Mutating a minibinder against a DUF2147 domain-containing protein

The target was a DUF2147 domain-containing protein: MKKRTKSVLLSALAATFFTTQSVLASMTPVGLWKTIDEDTNEAKSYVRIVENNGVLSGTIETLLNKDKQNAVCSQCSGDKKDQPILGMTIIDNVIDSGDGSWEDGQILDPNNGKSYTVRLTTQDAGEKLEVRGYIGFFYRNQYWLRVE

The starting minibinder was: DEEDEDEDYGGLFGEDGIPDEEMKKLMELMQRLFEKAEQGIEDEAIMQEIIEYLLKRPRAYKFIKHMIVENPARKKAHEKLKAEAEEAYEALQ

The predicted pose of the binder on its target:
């Protein structure tokens, strides 16, 4: 006699709560983020991430170093060359990958003018943003803190 | 720009101060190492070539030390490279 079924009800309920909580909490990368220099642990800027038609973009809204307010991206290419860093869009084309992360876009570092494929993942009930930048088959993480 | 920035580990992802041609060469070498690793081959010649490359390029060495790979075979080769490069750097420093 086979005794299966019915003992899985508790497991199904737990899985259901996990998946619905991610979506309903509005714990997306949208918002205002304090960026942190990974090497010094000092706040560098505020970046505002917005959604337009399912696509995320991010713009430097505030530079915290008062001596850098007029800094330009001298190493950037194209339309961003020599443009002000304050107000610059540095995150582009990031979309929901359906697994709790947002991927396939780019992040620009205005200090060296280089762009990296980026993955964004919210953590800590939406209070922290894991910003993963890829360089070929390598990656490195940064962690930004939600302000709004 | 002043060229004495050993304390600066680069911009957002640690590649600041590495010339584009040096980064390109580093990635070509790492690609060769990783392709062999995925085949289960430990290629000591490639490993030594990378170590010699890194010994002359402190910023590239710092970059390699801080980066992460997800592929298990590549991760194993990457960790071995970091360990051997560290030994080589200590022998020179």
């Amino acid at each position: 006699m086979k005794k299966r079924t019915k003992s899985v009800l508790l497991s199904a309920l737990a899985a259901t709560f996990f998946t619905t909580q991610s979506v309903l909490a509005s714990m997306t990368p949208v918002g205002l983020w304090k960026t942190i220099d990974e090497d010094t642990n000092e706040a560098k800027s505020y970046v505002r991430i917005v959604e337009n038609n399912g696509v995320l973009s991010g713009t430097i809204e505030t530079l915290l170093n008062k001596d850098k307010q007029n800094a330009v991206c001298s190493q950037c290419s194209g339309d961003k060359k020599d443009q002000p860093i304050l107000g610059m869009t540095i995150i582009d084309n990031v979309i929901d990958s359906g697994d709790g992360s947002w991927e396939d876009g780019q992040i620009l570092d205005p200090n060296n003018g280089k762009s990296y494929t980026v993955r964004l993942t919210t953590q800590d009930a939406g209070e922290k943003l894991e910003v993963r930048g890829y360089i070929g088959f390598f990656y490195r993480n940064q962690y930004w803190l939600r302000v709004e | 720009d002043e060229e004495d920035e050993d304390e600066d580990y680069g911009g957002l992802f640690g590649e600041d101060g590495i010339p584009d041609e040096e980064m390109k060469k580093l990635m070509e070498l790492m690609q060769r190492l990783f392709e062999k690793a995925e085949q289960g081959i430990e290629d000591e010649a490639i490993m030594q070539e990378i170590i010699e490359y890194l010994l002359k390029r402190p910023r590239a060495y710092k970059f390699i030390k801080h980066m992460i790979v997800e592929n298990p075979a590549r991760k194993k080769a990457h960790e071995k490279l970091k360990a051997e490069a560290e030994e080589a750097y200590e022998a020179l420093q």

Every structure here was computed rather than measured, so every effect on binding is a prediction too.

1. With E15R in a binder loop, predicted affinity increased. The glutamate had formed a salt bridge with target K114, hydrogen-bonded to Y116 and touched I135. Arginine kept only the packing against K114 and Y116, and brought two positive charges together. Elsewhere, binder Y9 reached target K68, while binder F63 left target F138. These contacts did not readily explain the gain, but the variant became the reference.

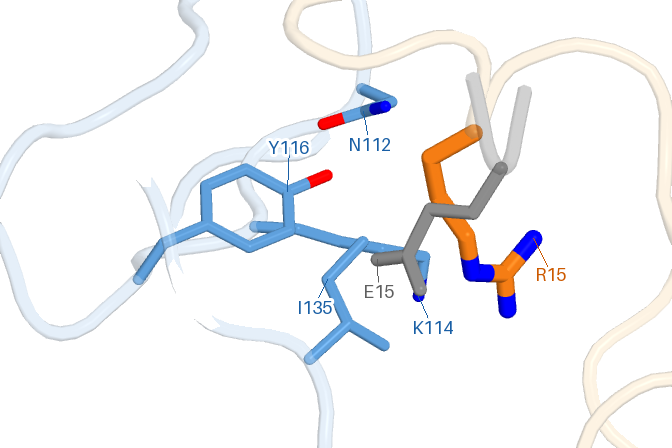
E15R, with the old side chain in gray, the new one in orange, and target N112, K114, Y116 and I135 in blue. Dashes in these pictures mark polar contacts in a single prediction; some don't hold up in repeat predictions, and the text doesn't count them.

2. For E70R, the affinity prediction came back lower. Both side chains lay against target Y139, but only glutamate could form this loop's salt bridge to target R132. The charge reversal was the likely cost, though binder Y9 also lost its contacts with target L63, K68 and N111.

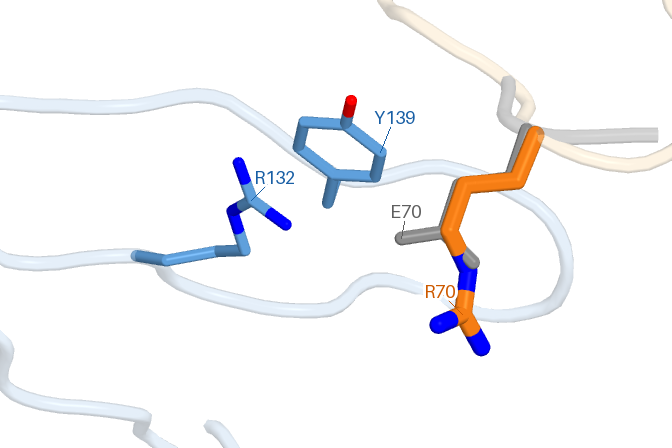
E70R beside target R132 and Y139.

3. Next came E5Q, and modelled binding was about the same. The glutamate, near the binder's N-terminus, had only grazed target K68, and glutamine found no lasting partner. The reference kept E5.

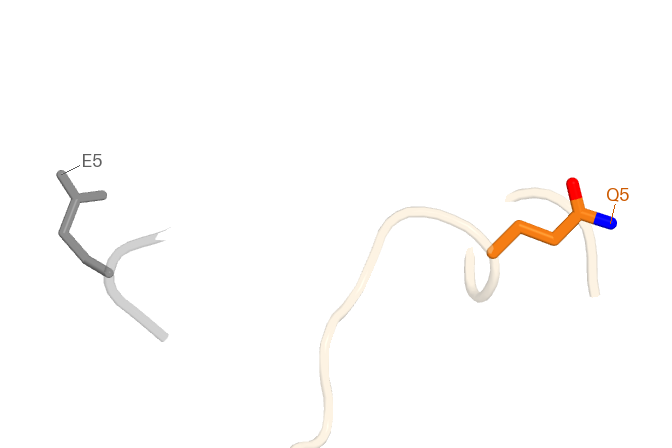
E5Q, with the old binder overlaid on the new pose and no target residue near enough to draw.

4. With M67Y, predicted affinity fell sharply. This loop methionine had nestled among target I135, F138, Y139 and R140, whereas the variant could not be placed reliably on the target. A rigid, bulkier ring probably could not fit where a flexible chain had.

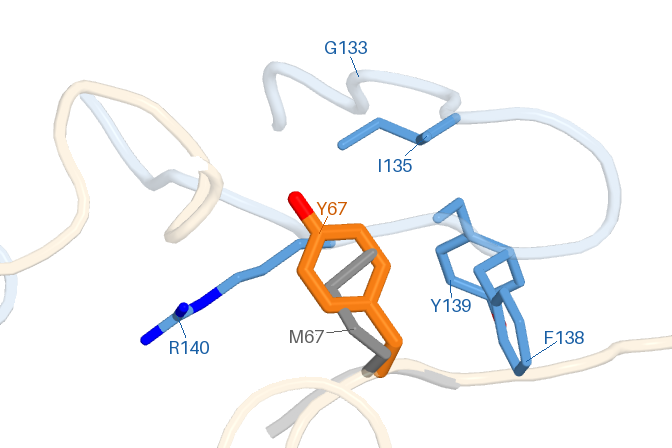
M67Y among target G133, I135, F138, Y139 and R140.

5. For M30K, the prediction was far weaker binding. From the binder's first helix, methionine had rested on target F137 and F138; with lysine, no dependable binding arrangement emerged. Burying a charge against two nonpolar rings was the plausible penalty.

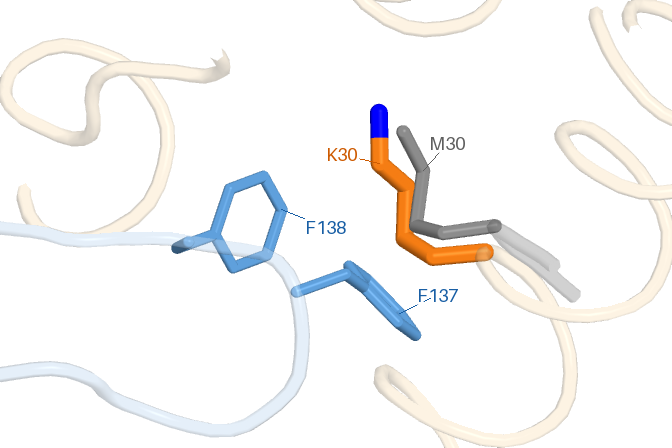
M30K beside target F137 and F138.

6. The next variant carried F63M, which diminished modelled binding. Phenylalanine in the third helix had pressed against target I135, and methionine hardly reached it, suggesting that the broad ring filled this space better. Binder Y9 also exchanged its earlier partners for target D39.

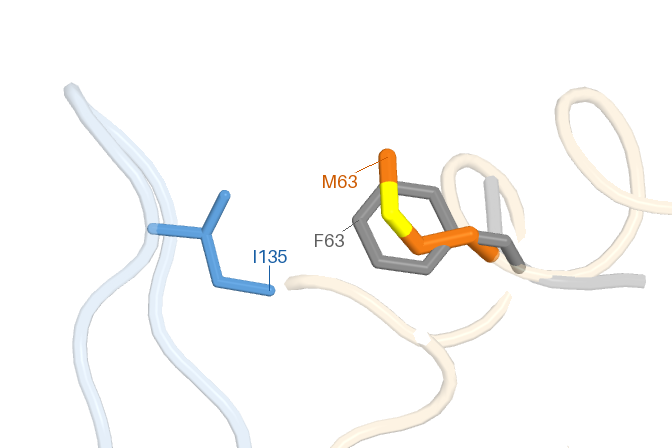
F63M next to target I135.

7. With D8S, expected affinity stayed roughly level. The loop aspartate had brushed target K68 and N111, and serine brushed D39 instead. Neither seemed to contribute much, and the mutation was not carried forward.

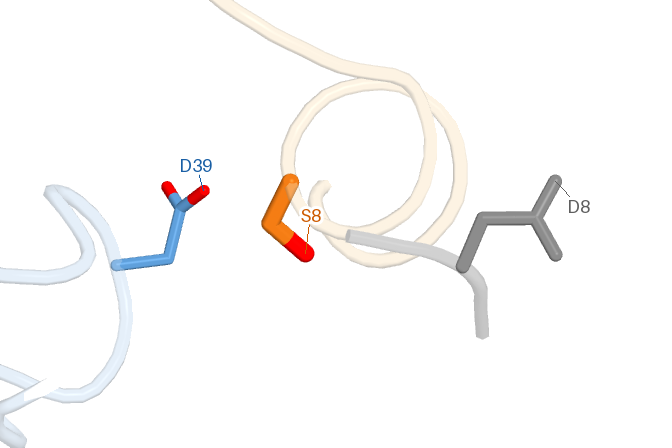
D8S near target D39, with the old binder overlaid on the new pose.

8. For F34Y, predicted affinity came out lower. Either ring on the first helix contacted target F137 and F138, and binder F63 even regained target F138, so the contacts left the loss unexplained. The added hydroxyl may have been poorly suited to these nonpolar surroundings.

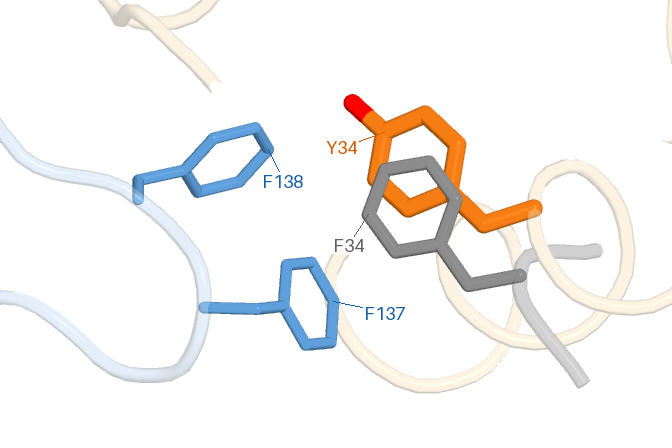
F34Y beside target F137 and F138.

9. E70L was examined next, and it weakened computed binding. Leucine still lay against target Y139, but the salt bridge to R132 disappeared, as did the contacts of binder Y9. With both a positive and a neutral replacement faring worse, the negative charge itself appeared to matter.

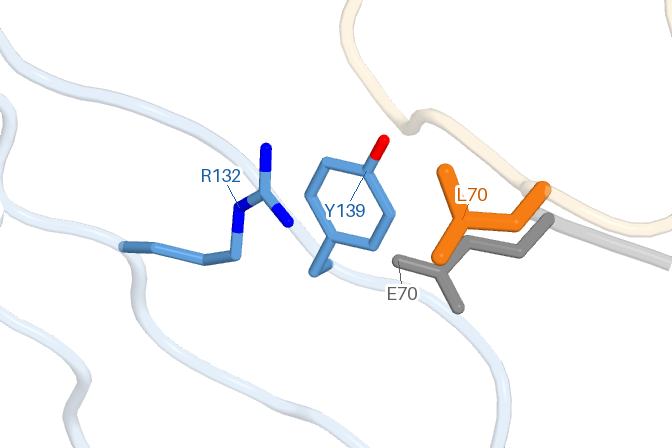
E70L beside target R132 and Y139.

10. With E5D, predicted affinity hardly moved. The shorter acid gave up a glancing touch on target K68 and made no consistent contact. Like E5Q, this suggested a peripheral position, and the reference stood.

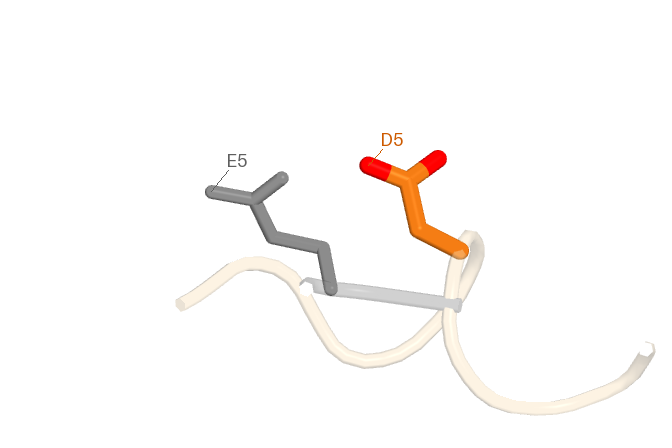
E5D, with no target residue near enough to draw.

11. For G11A, the affinity prediction dropped steeply. The glycine had no persistent target contact, yet alanine left the binder without a reliable placement. The loop may have needed a backbone shape that favors glycine, or lacked room for even a methyl group.

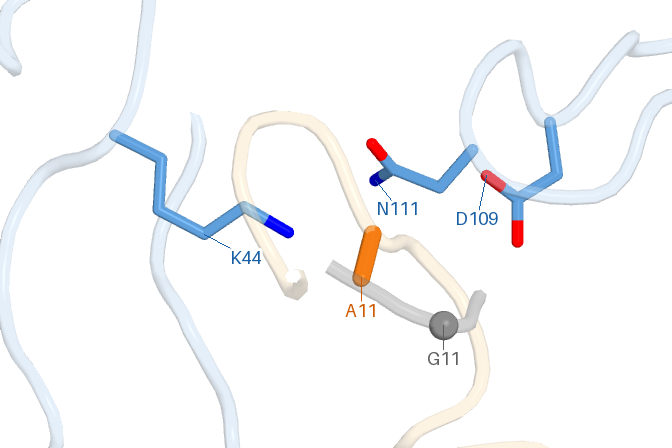
G11A near target K44, D109 and N111, with the variant overlaid on the earlier design's pose.

12. Then came H78F, which enhanced modelled binding. Both residues met target F138 from the fourth helix, but phenylalanine probably offered that ring a better, less polar partner. Binder F63 also regained target F138. Binder Y9 lost its contacts here too, suggesting they were dispensable. The reference became E15R/H78F.

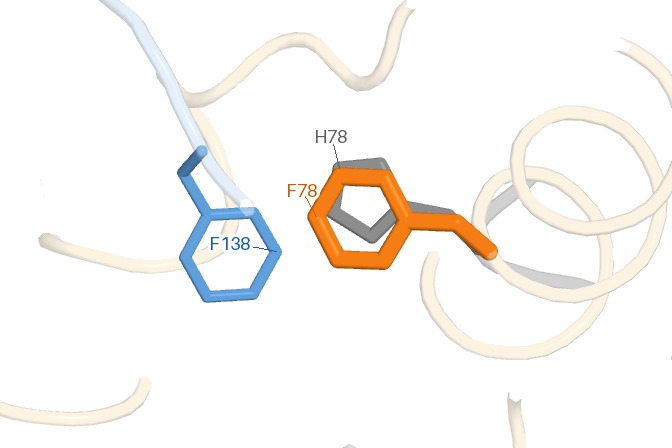
H78F next to target F138.

13. With F63I, predicted affinity decreased greatly. Phenylalanine had touched both target I135 and F138, and isoleucine held neither. The binder shifted, and its L12 lost its packing against target I107 and D109. Together with F63M, this implied that the position needed the ring's shape and reach as well as its hydrophobicity.

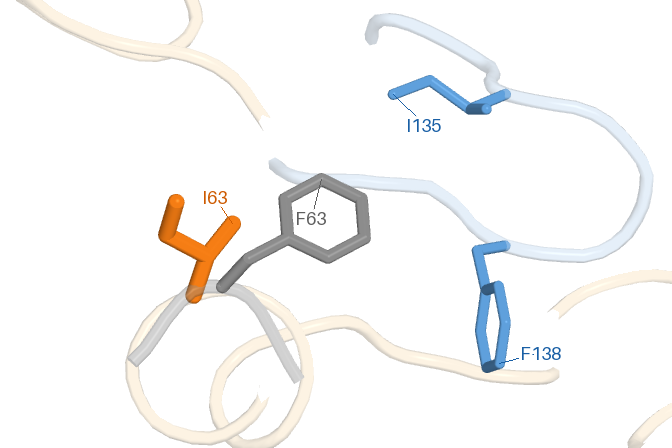
F63I beside target I135 and F138.

14. For Y9F, the affinity prediction was essentially flat. The loop tyrosine had no stable partner in this reference, and phenylalanine only skimmed target D37, K44 and N111. The hydroxyl seemed to matter little, and Y9 stayed.

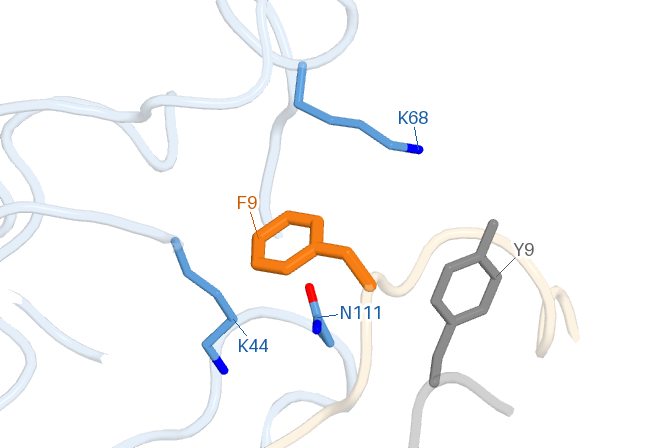
Y9F near target K44, K68 and N111, with the old binder overlaid on the new pose.

15. I68G was examined next, and it strengthened computed binding. Glycine gave up the side-chain packing against target Y139 but kept the hydrogen bond between their backbones. Elsewhere, binder D16 gained a salt bridge to target K114, binder R15 traded packing on target K114 for I135, and the backbone hydrogen bond of binder F13 moved from target R140 to E38. A more flexible loop may have let the interface settle. The reference became E15R/I68G/H78F.

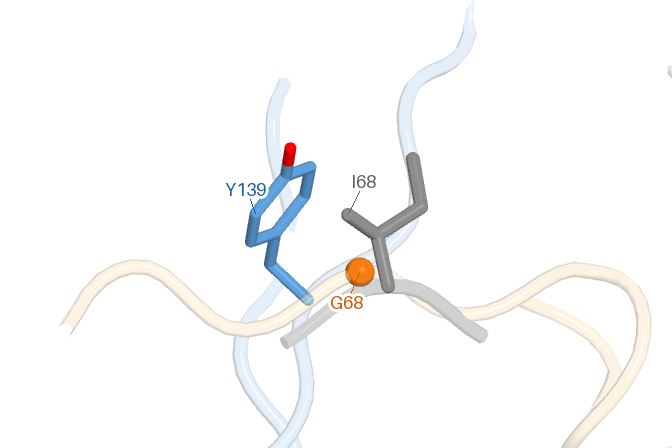
I68G next to target Y139.

16. With F13S, expected affinity decreased. This loop phenylalanine had sat among target I107, Y116, R132, G133, R140 and Q142. Serine hydrogen-bonded to target D109 instead, and the binder shifted. The new polar contacts apparently could not replace the ring's extensive packing.

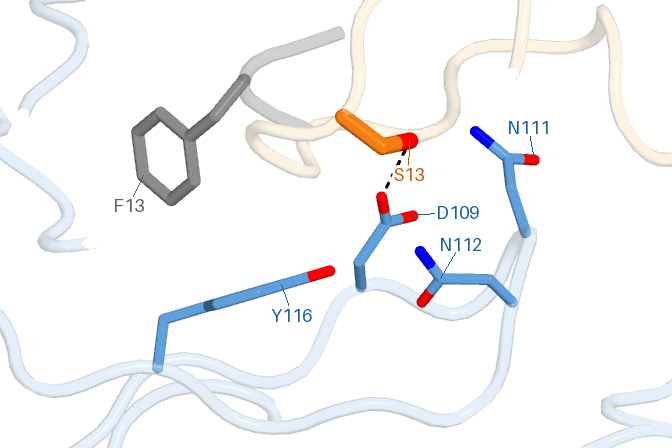
F13S near target D109, N111, N112 and Y116, with the old binder overlaid on the new pose.

17. For F13W, the prediction was weaker binding. Tryptophan retained most of the same neighbors but lost target R132, and its backbone bonded to target D109 rather than E38. The binder moved, and its R15 left target Y116 and I135. The larger ring probably fitted only by disturbing nearby contacts, and F13 stayed.

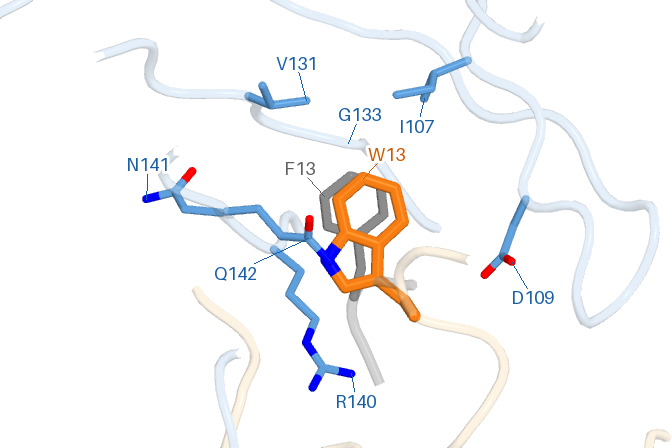
F13W among target I107, D109, V131, G133, R140, N141 and Q142.

The best design overall was E15R/I68G/H78F, which had a confidently modelled interface and was predicted to bind far better than the start. Its sequence was: DEEDEDEDYGGLFGRDGIPDEEMKKLMELMQRLFEKAEQGIEDEAIMQEIIEYLLKRPRAYKFIKHMGVENPARKKAFEKLKAEAEEAYEALQ

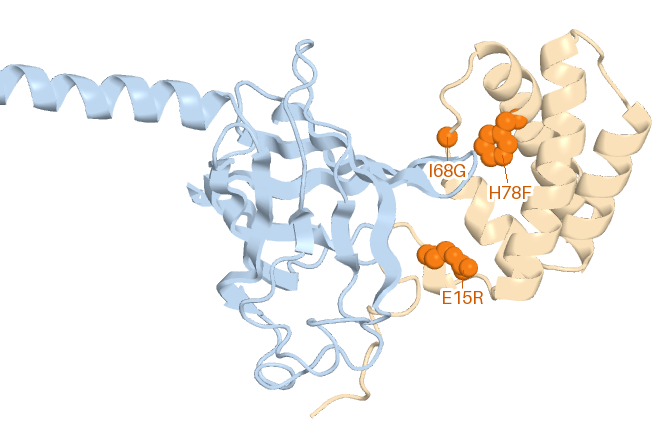
The final complex, with the target in pale blue, the binder in pale orange, and side chains that differ from the start as orange spheres.

What did this target want from a binder? The predictions favored a nonpolar cradle around target I135, F137 and F138, including methionine at binder positions 30 and 67 and phenylalanine at 34, 63 and 78. At the patch around target I107, Y116 and R140, they preferred phenylalanine at binder position 13 to a small polar residue or a larger ring.

They also favored glutamate at binder position 70, paired in the final model with target R119 and R132, and glycine at binder positions 11 and 68, the latter bonded to the backbone of target Y139. Binder D16 and D20 formed salt bridges with target K114 but were never varied, while at binder position 15 arginine was preferred to glutamate despite that nearby lysine.

The predictions argued against adding charge or a hydroxyl beside the target's two phenylalanines and, on the binder, against removing the acid at 70, replacing the ring at 63, or enlarging residues 11, 13 or 67. The mutations tried at binder positions 5, 8 and 9 made little predicted difference.